# Designing a minibinder against a bacterial nucleotidyl transferase domain protein

A loop tyrosine stands out among the many arginines at this site on a bacterial polymerase nucleotidyl transferase domain-containing protein. The binder is a helical miniprotein of 63 residues. All structures here are models, so every effect on binding is a prediction rather than a measurement.

Target sequence: MRRRTRDYGPRPSTAAPRPVLLAAARDFVRAAAQIEGVRRIALIGSLVTDKPAPKDIDLLVTIDAAMDLDDLARTGRQMQGKANRVNLGGEVFLAGDDGVYLGRICHYRECHTRMLCRAQHCGARNHLNDDLHDVTLSPQLIAEPPLELWPKLIRRTELPADVEAILIAELPR

Starting binder: QEFTEEEKEMLKEFKGMSDDELEFEKFQAEKEVKYYKKQNEKQYKYYKLYLFMLYYYIYFIKQ

Computed backbone of the complex, before any changes:
């Protein structure tokens, strides 16, 4: 595969999207599992299915509601960067221990005045986009997501071969 | 060659970023330039500068 070093805008990728997104999700799980306060990491959305053209990486992360989000946001930015190479992205949806949706990670490094955060979140916490009126995750999805990745692997649906080979095979123990 | 203090601060921040973080910042800045060009000229100028500085760092300094 040839690297295109002189492309200054979003570049067309010669890589198929699914392997790139699955590897990015794997790397996110490996890094996020090391962060104190992360309780559970699950994959949701179209990537968990056999849909050939997924739109995004969608991760559901259960957290200690009081944890500092800086390291998780940085890990999310690295996942975003990997996905951005194929003109896609990733979302990290947050839930508390009580199974309540908290919002999404805001990935902006400067989640304050300098970056003019596009999420226009209330700023309740750094890196918390509490978009609750725009995005809804059902309590059932939070309680029983289709694929739990860490700390325990739980499959609640039949998984595509690439999910098994790229993501699950390389999970942290 | 004679970067302003603002531009020097941007380069300092980029130096602390991984390649994946730089890719994210680049991708987001490209979207912000396009967005603010239609909405708010002050923000347009900021993100256009930010994007130019990212390209300069990635392609002419970092390597």

The target's tyrosine, Y108, lies between H107 and R109. The site also includes a helical stretch from R74 to R85, the loop residues Y8 to P10, and R118. All replacements are in the binder, and each variant is built on and compared with the best design so far.

## E30M and Q43E

E30 sits in binder helix 2 and Q43 in helix 3. Neither has contacts to assign, since the starting design has no reliable placement on the target. Together, the replacements are predicted to improve binding, and both are kept.

M30 rests against target Y8, G9 and P10, while E43 makes no lasting contact. Methionine plausibly suits this uncharged patch better than glutamate, although its contribution is not isolated.

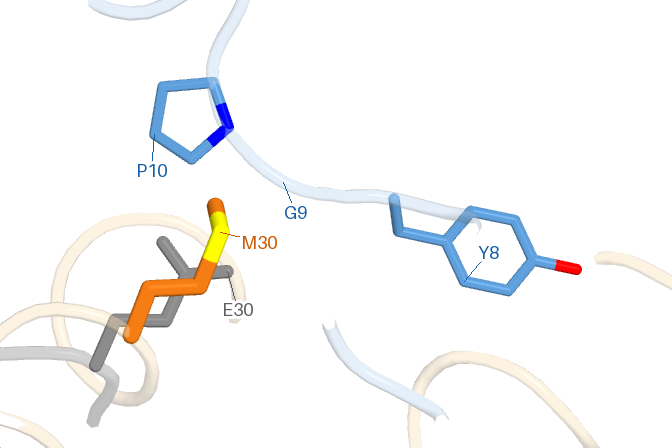
E30M beside target Y8, G9 and P10, with the old side chain gray, the new one orange and target residues blue. Here and below, any dashes link polar atoms that lie close in one sampled model; a bond that most other predictions lack is treated as absent in the text.

## E2Q, G16E and F27N

Binder E2 is a loop residue with no stable contact, G16 in helix 1 grazes target R74, and F27 in helix 2 lies against target N84 and N87. Computed binding goes down.

The binder shifts, with E16 forming a backbone hydrogen bond to R74 and Q2 still unengaged. N27 keeps N84 but loses N87, which may outweigh the new bond.

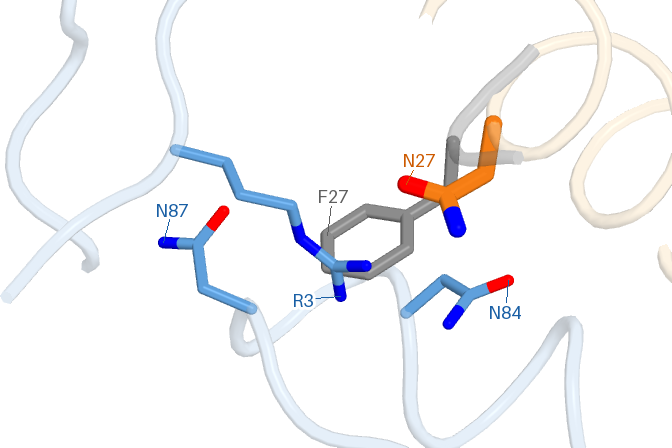
F27N with target R3, N84 and N87.

## F27N

This variant changes only binder F27, the ring against target N84 and N87. The replacement is predicted to impair binding.

Again the binder moves and N27 reaches only N84. The smaller amide probably covers less surface than the ring, and in this background that replacement is costly by itself.

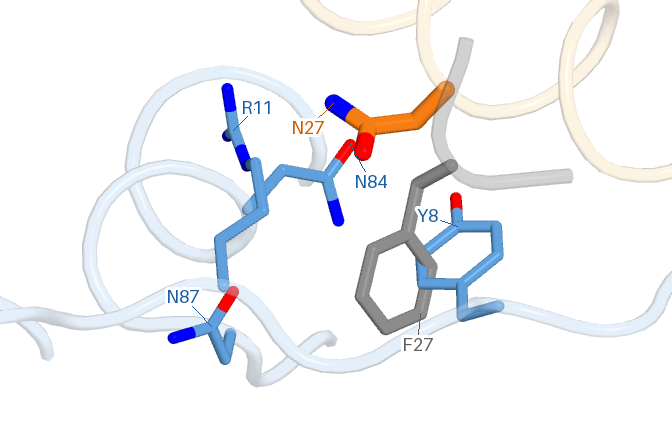
F27N with target Y8, R11, N84 and N87.

## E21R and F27K

E21, in binder helix 2, lies against target R74 and Q78 and forms salt bridges with R74 and R77. F27 contacts target N84 and N87. Computed binding drops sharply.

No convincing complex emerges. Putting arginine where an acid paired with two arginines probably causes repulsion, though K27 may share the blame.

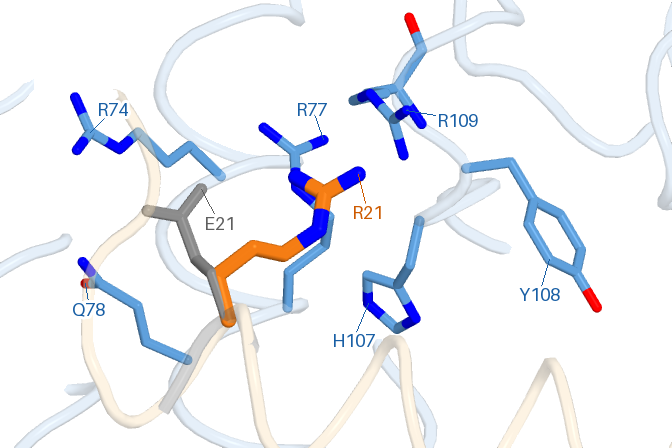
E21R overlaid on the earlier pose, near target R74, R77 and Q78.

## S18D, F27N and Q28M

Binder S18, in the loop before helix 2, brushes target Q78, and F27 meets N84 and N87. Q28, in helix 2, leans on and hydrogen-bonds to target Y108. The combination is predicted to improve binding and becomes the best design so far.

D18 hydrogen-bonds to Q78, N27 touches N84, and M28 lies against Y108 without the hydrogen bond. Binder E32 also gains contact with Y108, while E21 loses its R77 salt bridge. Since F27N was unfavorable alone, the gain likely comes from aspartate's hydrogen bond, methionine's fit against the ring, or both.

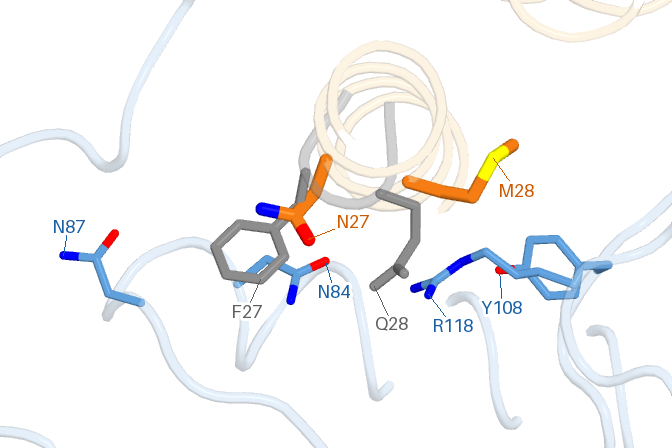
F27N and Q28M with target N84, N87, Y108 and R118.

## E7L, Y35R and M53F

Binder E7 (helix 1) and M53 (helix 3) have no persistent target contacts, whereas Y35 (helix 2) rests on target R118. Computed binding falls.

None of the new residues engages the target. In a shifted pose, binder E21 regains R77 and Y47 hydrogen-bonds to R118, but E32 loses its packing on Y108. A tyrosine ring can lie along arginine, while a second arginine may be repelled, so Y35R is a plausible cause.

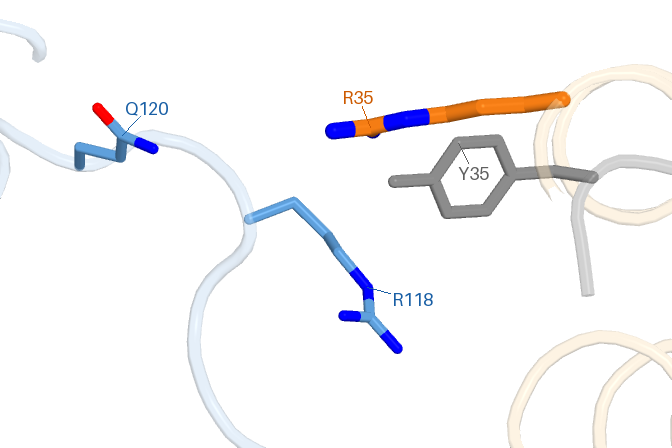
Y35R with target R118 and Q120.

## E7D, E23K and Y35I

E23, in binder helix 2, contacts target G81 and R85. Y35 touches R118, and E7 has no regular partner. These replacements are predicted to impair binding severely.

The model cannot place this binder reliably. Lysine beside R85 and the missing ring at R118 are both reasonable suspects.

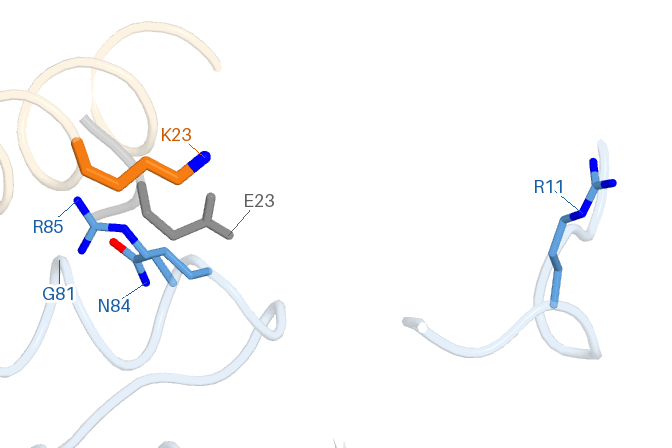
E23K with target R11, G81, N84 and R85.

## E2R, E21D and F52A

Binder E2 is unengaged, E21 contacts target Q78 and pairs with R74, and F52 in helix 3 touches target R3. Computed binding goes down steeply.

No dependable pose remains. Aspartate keeps the charge but may be too short for R74. Removing the F52 ring could also weaken the interface or the binder's fold.

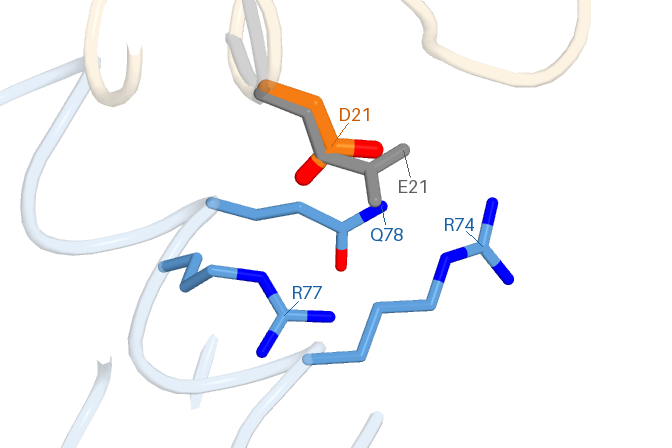
E21D overlaid on the earlier pose, near target R74, R77 and Q78.

## F24D

F24, in binder helix 2, nestles against target R77, Q80 and H107. A large loss of binding is predicted.

This single replacement leaves the complex without a well-defined pose. Despite the nearby arginine, the position seems to need a broad nonpolar surface, which a small acid cannot supply.

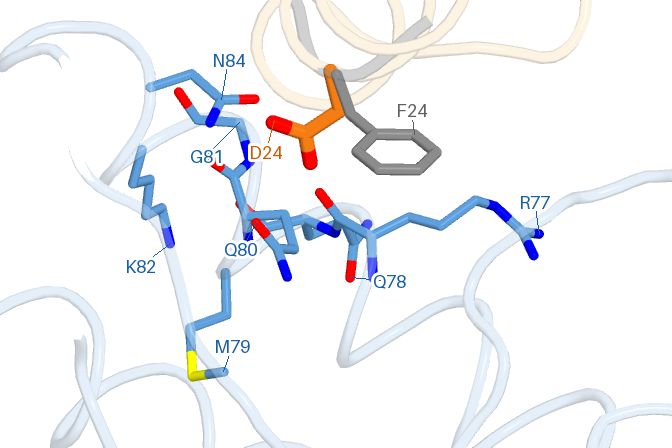
F24D overlaid on the earlier pose, near target R77, Q80, G81 and N84.

## E21H and F52L

These replacements affect binder E21, which pairs with target R74 and touches Q78, and F52, which meets target R3. Computed binding is far weaker.

The binder finds no reliable placement. Histidine lacks the negative charge that complements R74, a likely cost, although the effect of L52 cannot be separated.

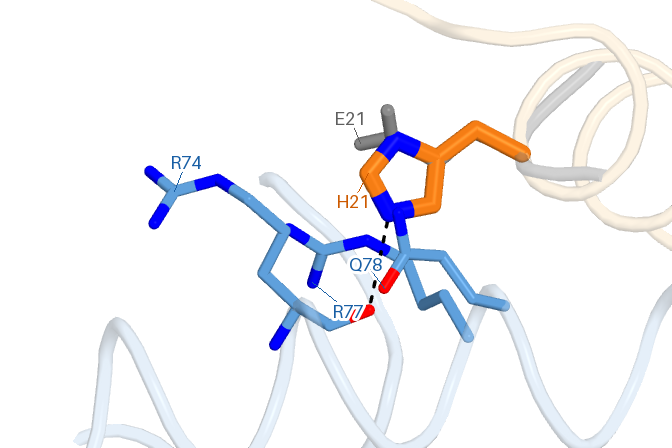
E21H with target R74, R77 and Q78.

## E13K

E13, in binder helix 1, lies against target R109 and forms a salt bridge with it. Reversing its charge is predicted to improve binding, and K13 carries forward.

The lysine pairs with target E110 while still touching the like-charged R109. The binder shifts, restoring the bridge from E21 to target R77 and losing a hydrogen bond from binder Y50 to R109. With opposite charges side by side, this loop apparently offers a partner for either sign.

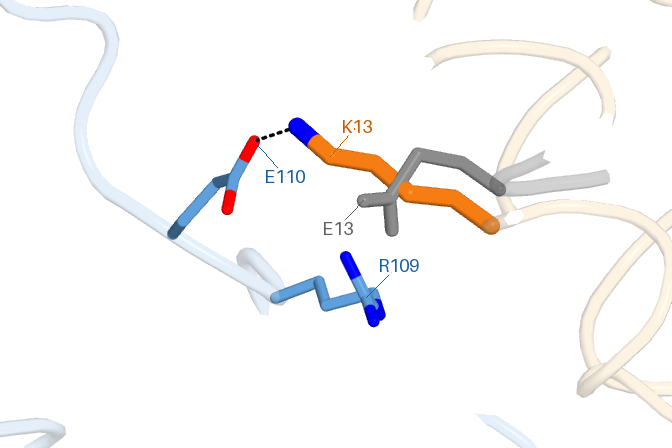
E13K with target R109 and E110.

## K13N and E21Y

Binder K13 touches target R109 and pairs with E110, while E21 contacts Q78 and bridges to R74 and R77. Computed binding goes down substantially.

N13 has no lasting contact, and Y21 lies against R74, R77 and Q78 without salt bridges. As the pose moves, binder Y36 meets R118 and Y50 meets R109, but E32 loses a hydrogen bond to Y108. The added packing seems a poor substitute for the lost charge pairs.

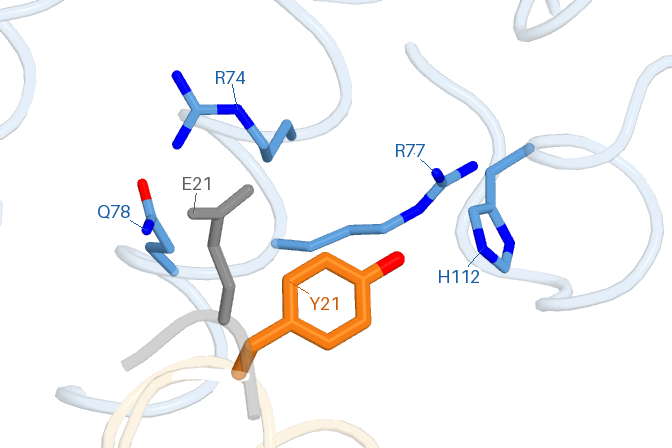
E21Y with target R74, R77, Q78 and H112.

## L54I

L54, in binder helix 3, makes no sustained target contact. Isoleucine here is predicted to impair binding.

I54 is equally unengaged, so the contacts offer no explanation. Its branching near the backbone may suit the helix less well.

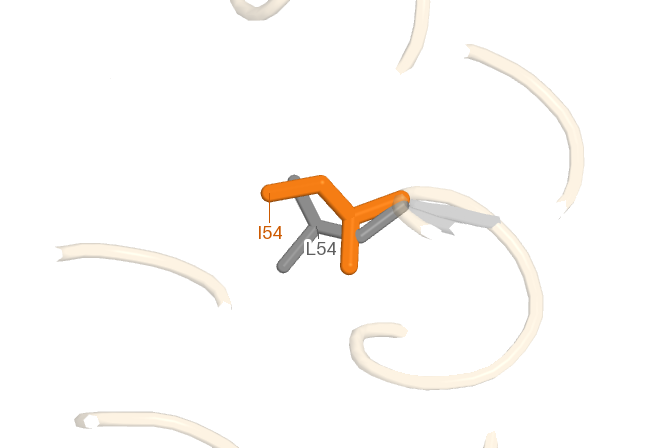
L54I with the old binder overlaid on the new pose and no target residue close enough to draw.

## D18L and D20Q

Binder D18 hydrogen-bonds to target Q78. D20, in helix 2, touches Q78 and K82 and forms salt bridges with K82 and R85. Computed binding falls a long way.

The model yields no trustworthy complex. Both replacements remove negative charge facing a basic helix, and leucine's side chain cannot hydrogen-bond, so either could be responsible.

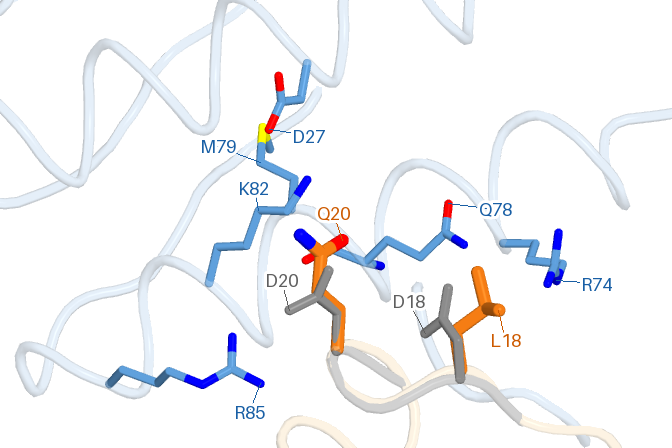
D18L and D20Q overlaid on the earlier pose, near target R74, Q78, K82 and R85.

## E21K, E23L and Y46Q

Binder E21 pairs with target R74 and R77, E23 lies against G81 and R85, and Y46 in helix 3 has no stable partner. The set is predicted to impair binding greatly.

The binder's position becomes uncertain. Losing two acids and adding a lysine probably spoils the charge match with the target's helix.

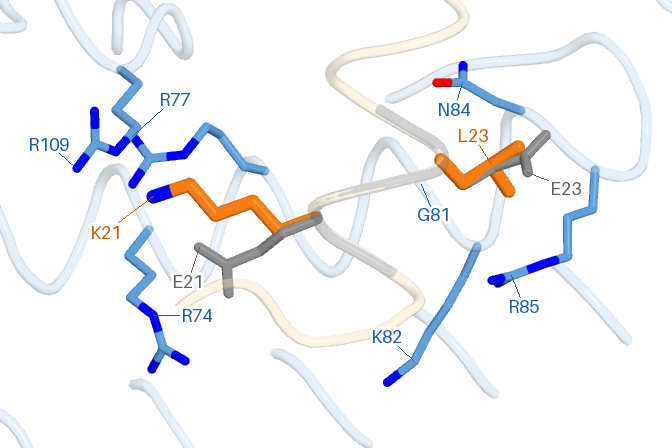
E21K and E23L overlaid on the earlier pose, near target R74, R77, G81 and R85.

## K13E and V33A

Binder K13 sits against target R109 and pairs with E110, while V33 in helix 2 has no consistent target contact. Computed binding goes up, and both replacements are kept.

In a shifted pose, E13 again pairs with R109, binder Y50 recovers its hydrogen bond to R109, and E21 loses its bridge to R77. This design differs from the one before E13K only by V33A, which points to alanine as the source of the net gain. A33 has no steady target contact, so any benefit is presumably indirect, perhaps through helix stability.

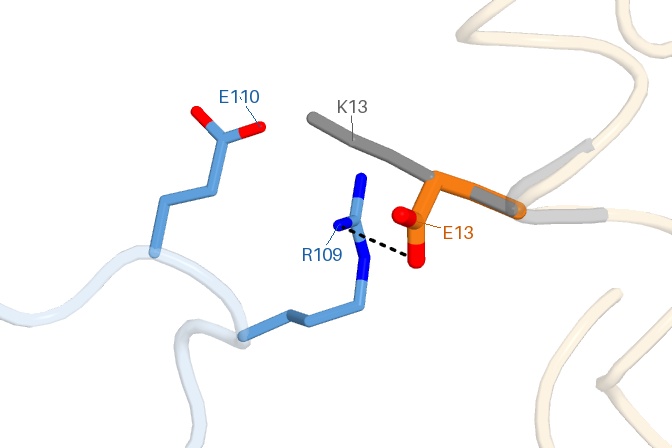
K13E with target R109 and E110.

## F24S and M28S

Binder F24 fits against target R77, Q80 and H107, and M28 lies on Y108. The two serines are predicted to impair binding heavily.

S24 only skims R77, Q80, G81 and N84, though S28 still touches Y108. The binder moves, losing E13's packing on R109, Y35's on R118, and E32's salt bridge to R118. As with F24D, removing the ring probably deprives the interface of an anchor, and the smaller S28 may add to the loss.

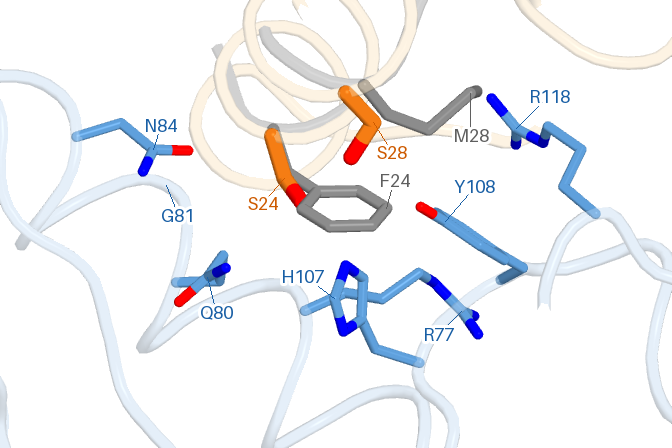
F24S and M28S with target R77, Q80, H107 and Y108.

## The final design

The best design overall comes from the K13E and V33A variant. Relative to the start, it carries S18D, F27N, Q28M, E30M, V33A and Q43E. Its modeled interface is confident, and its predicted binding is far better.

Final binder: QEFTEEEKEMLKEFKGMDDDELEFEKNMAMKEAKYYKKQNEKEYKYYKLYLFMLYYYIYFIKQ

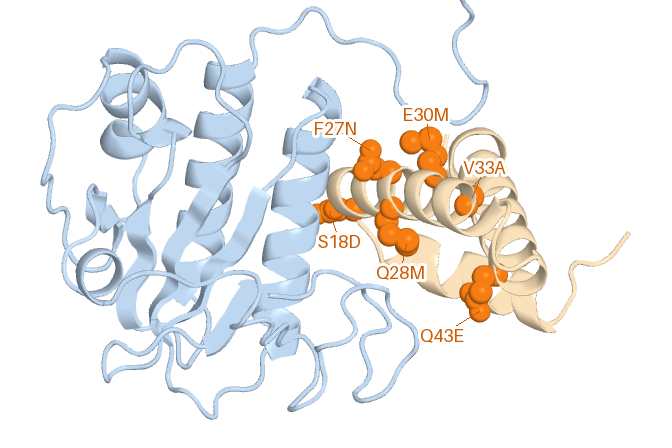
The final complex, with the target pale blue, the binder pale orange and side chains that differ from the start as orange spheres.

## What the target wants

The predictions favor a binder whose helix 2 sets acids around a large nonpolar side chain. Binder F24, against target R77, Q80 and H107, has the most direct support. Around it, D18 bonds to Q78, D20 pairs with K82 and R85, E21 pairs with R74, and E23 lies beside R85. Every variant that replaces E21 fares much worse, even with aspartate, although each also carries other replacements.

Farther along, the favored design places methionines at binder positions 28 and 30, against target Y108 and the G9–P10 loop. Binder E32 links Y108 and R118, and tyrosines 35 and 36 rest on R118. From helix 3, Y50 hydrogen-bonds to target R109 and Y55 to the backbone of Y8 and G9. Binder position 13 accommodates either charge, and alanine is favored at 33. N27 is tolerated in combination but is unfavorable alone.

The models argue against small polar residues at binder position 24, against neutralizing or reversing the acids facing the target's basic helix, and probably against removing the ring at 35. Positions outside the interface also need care, since even L54I lowers computed binding.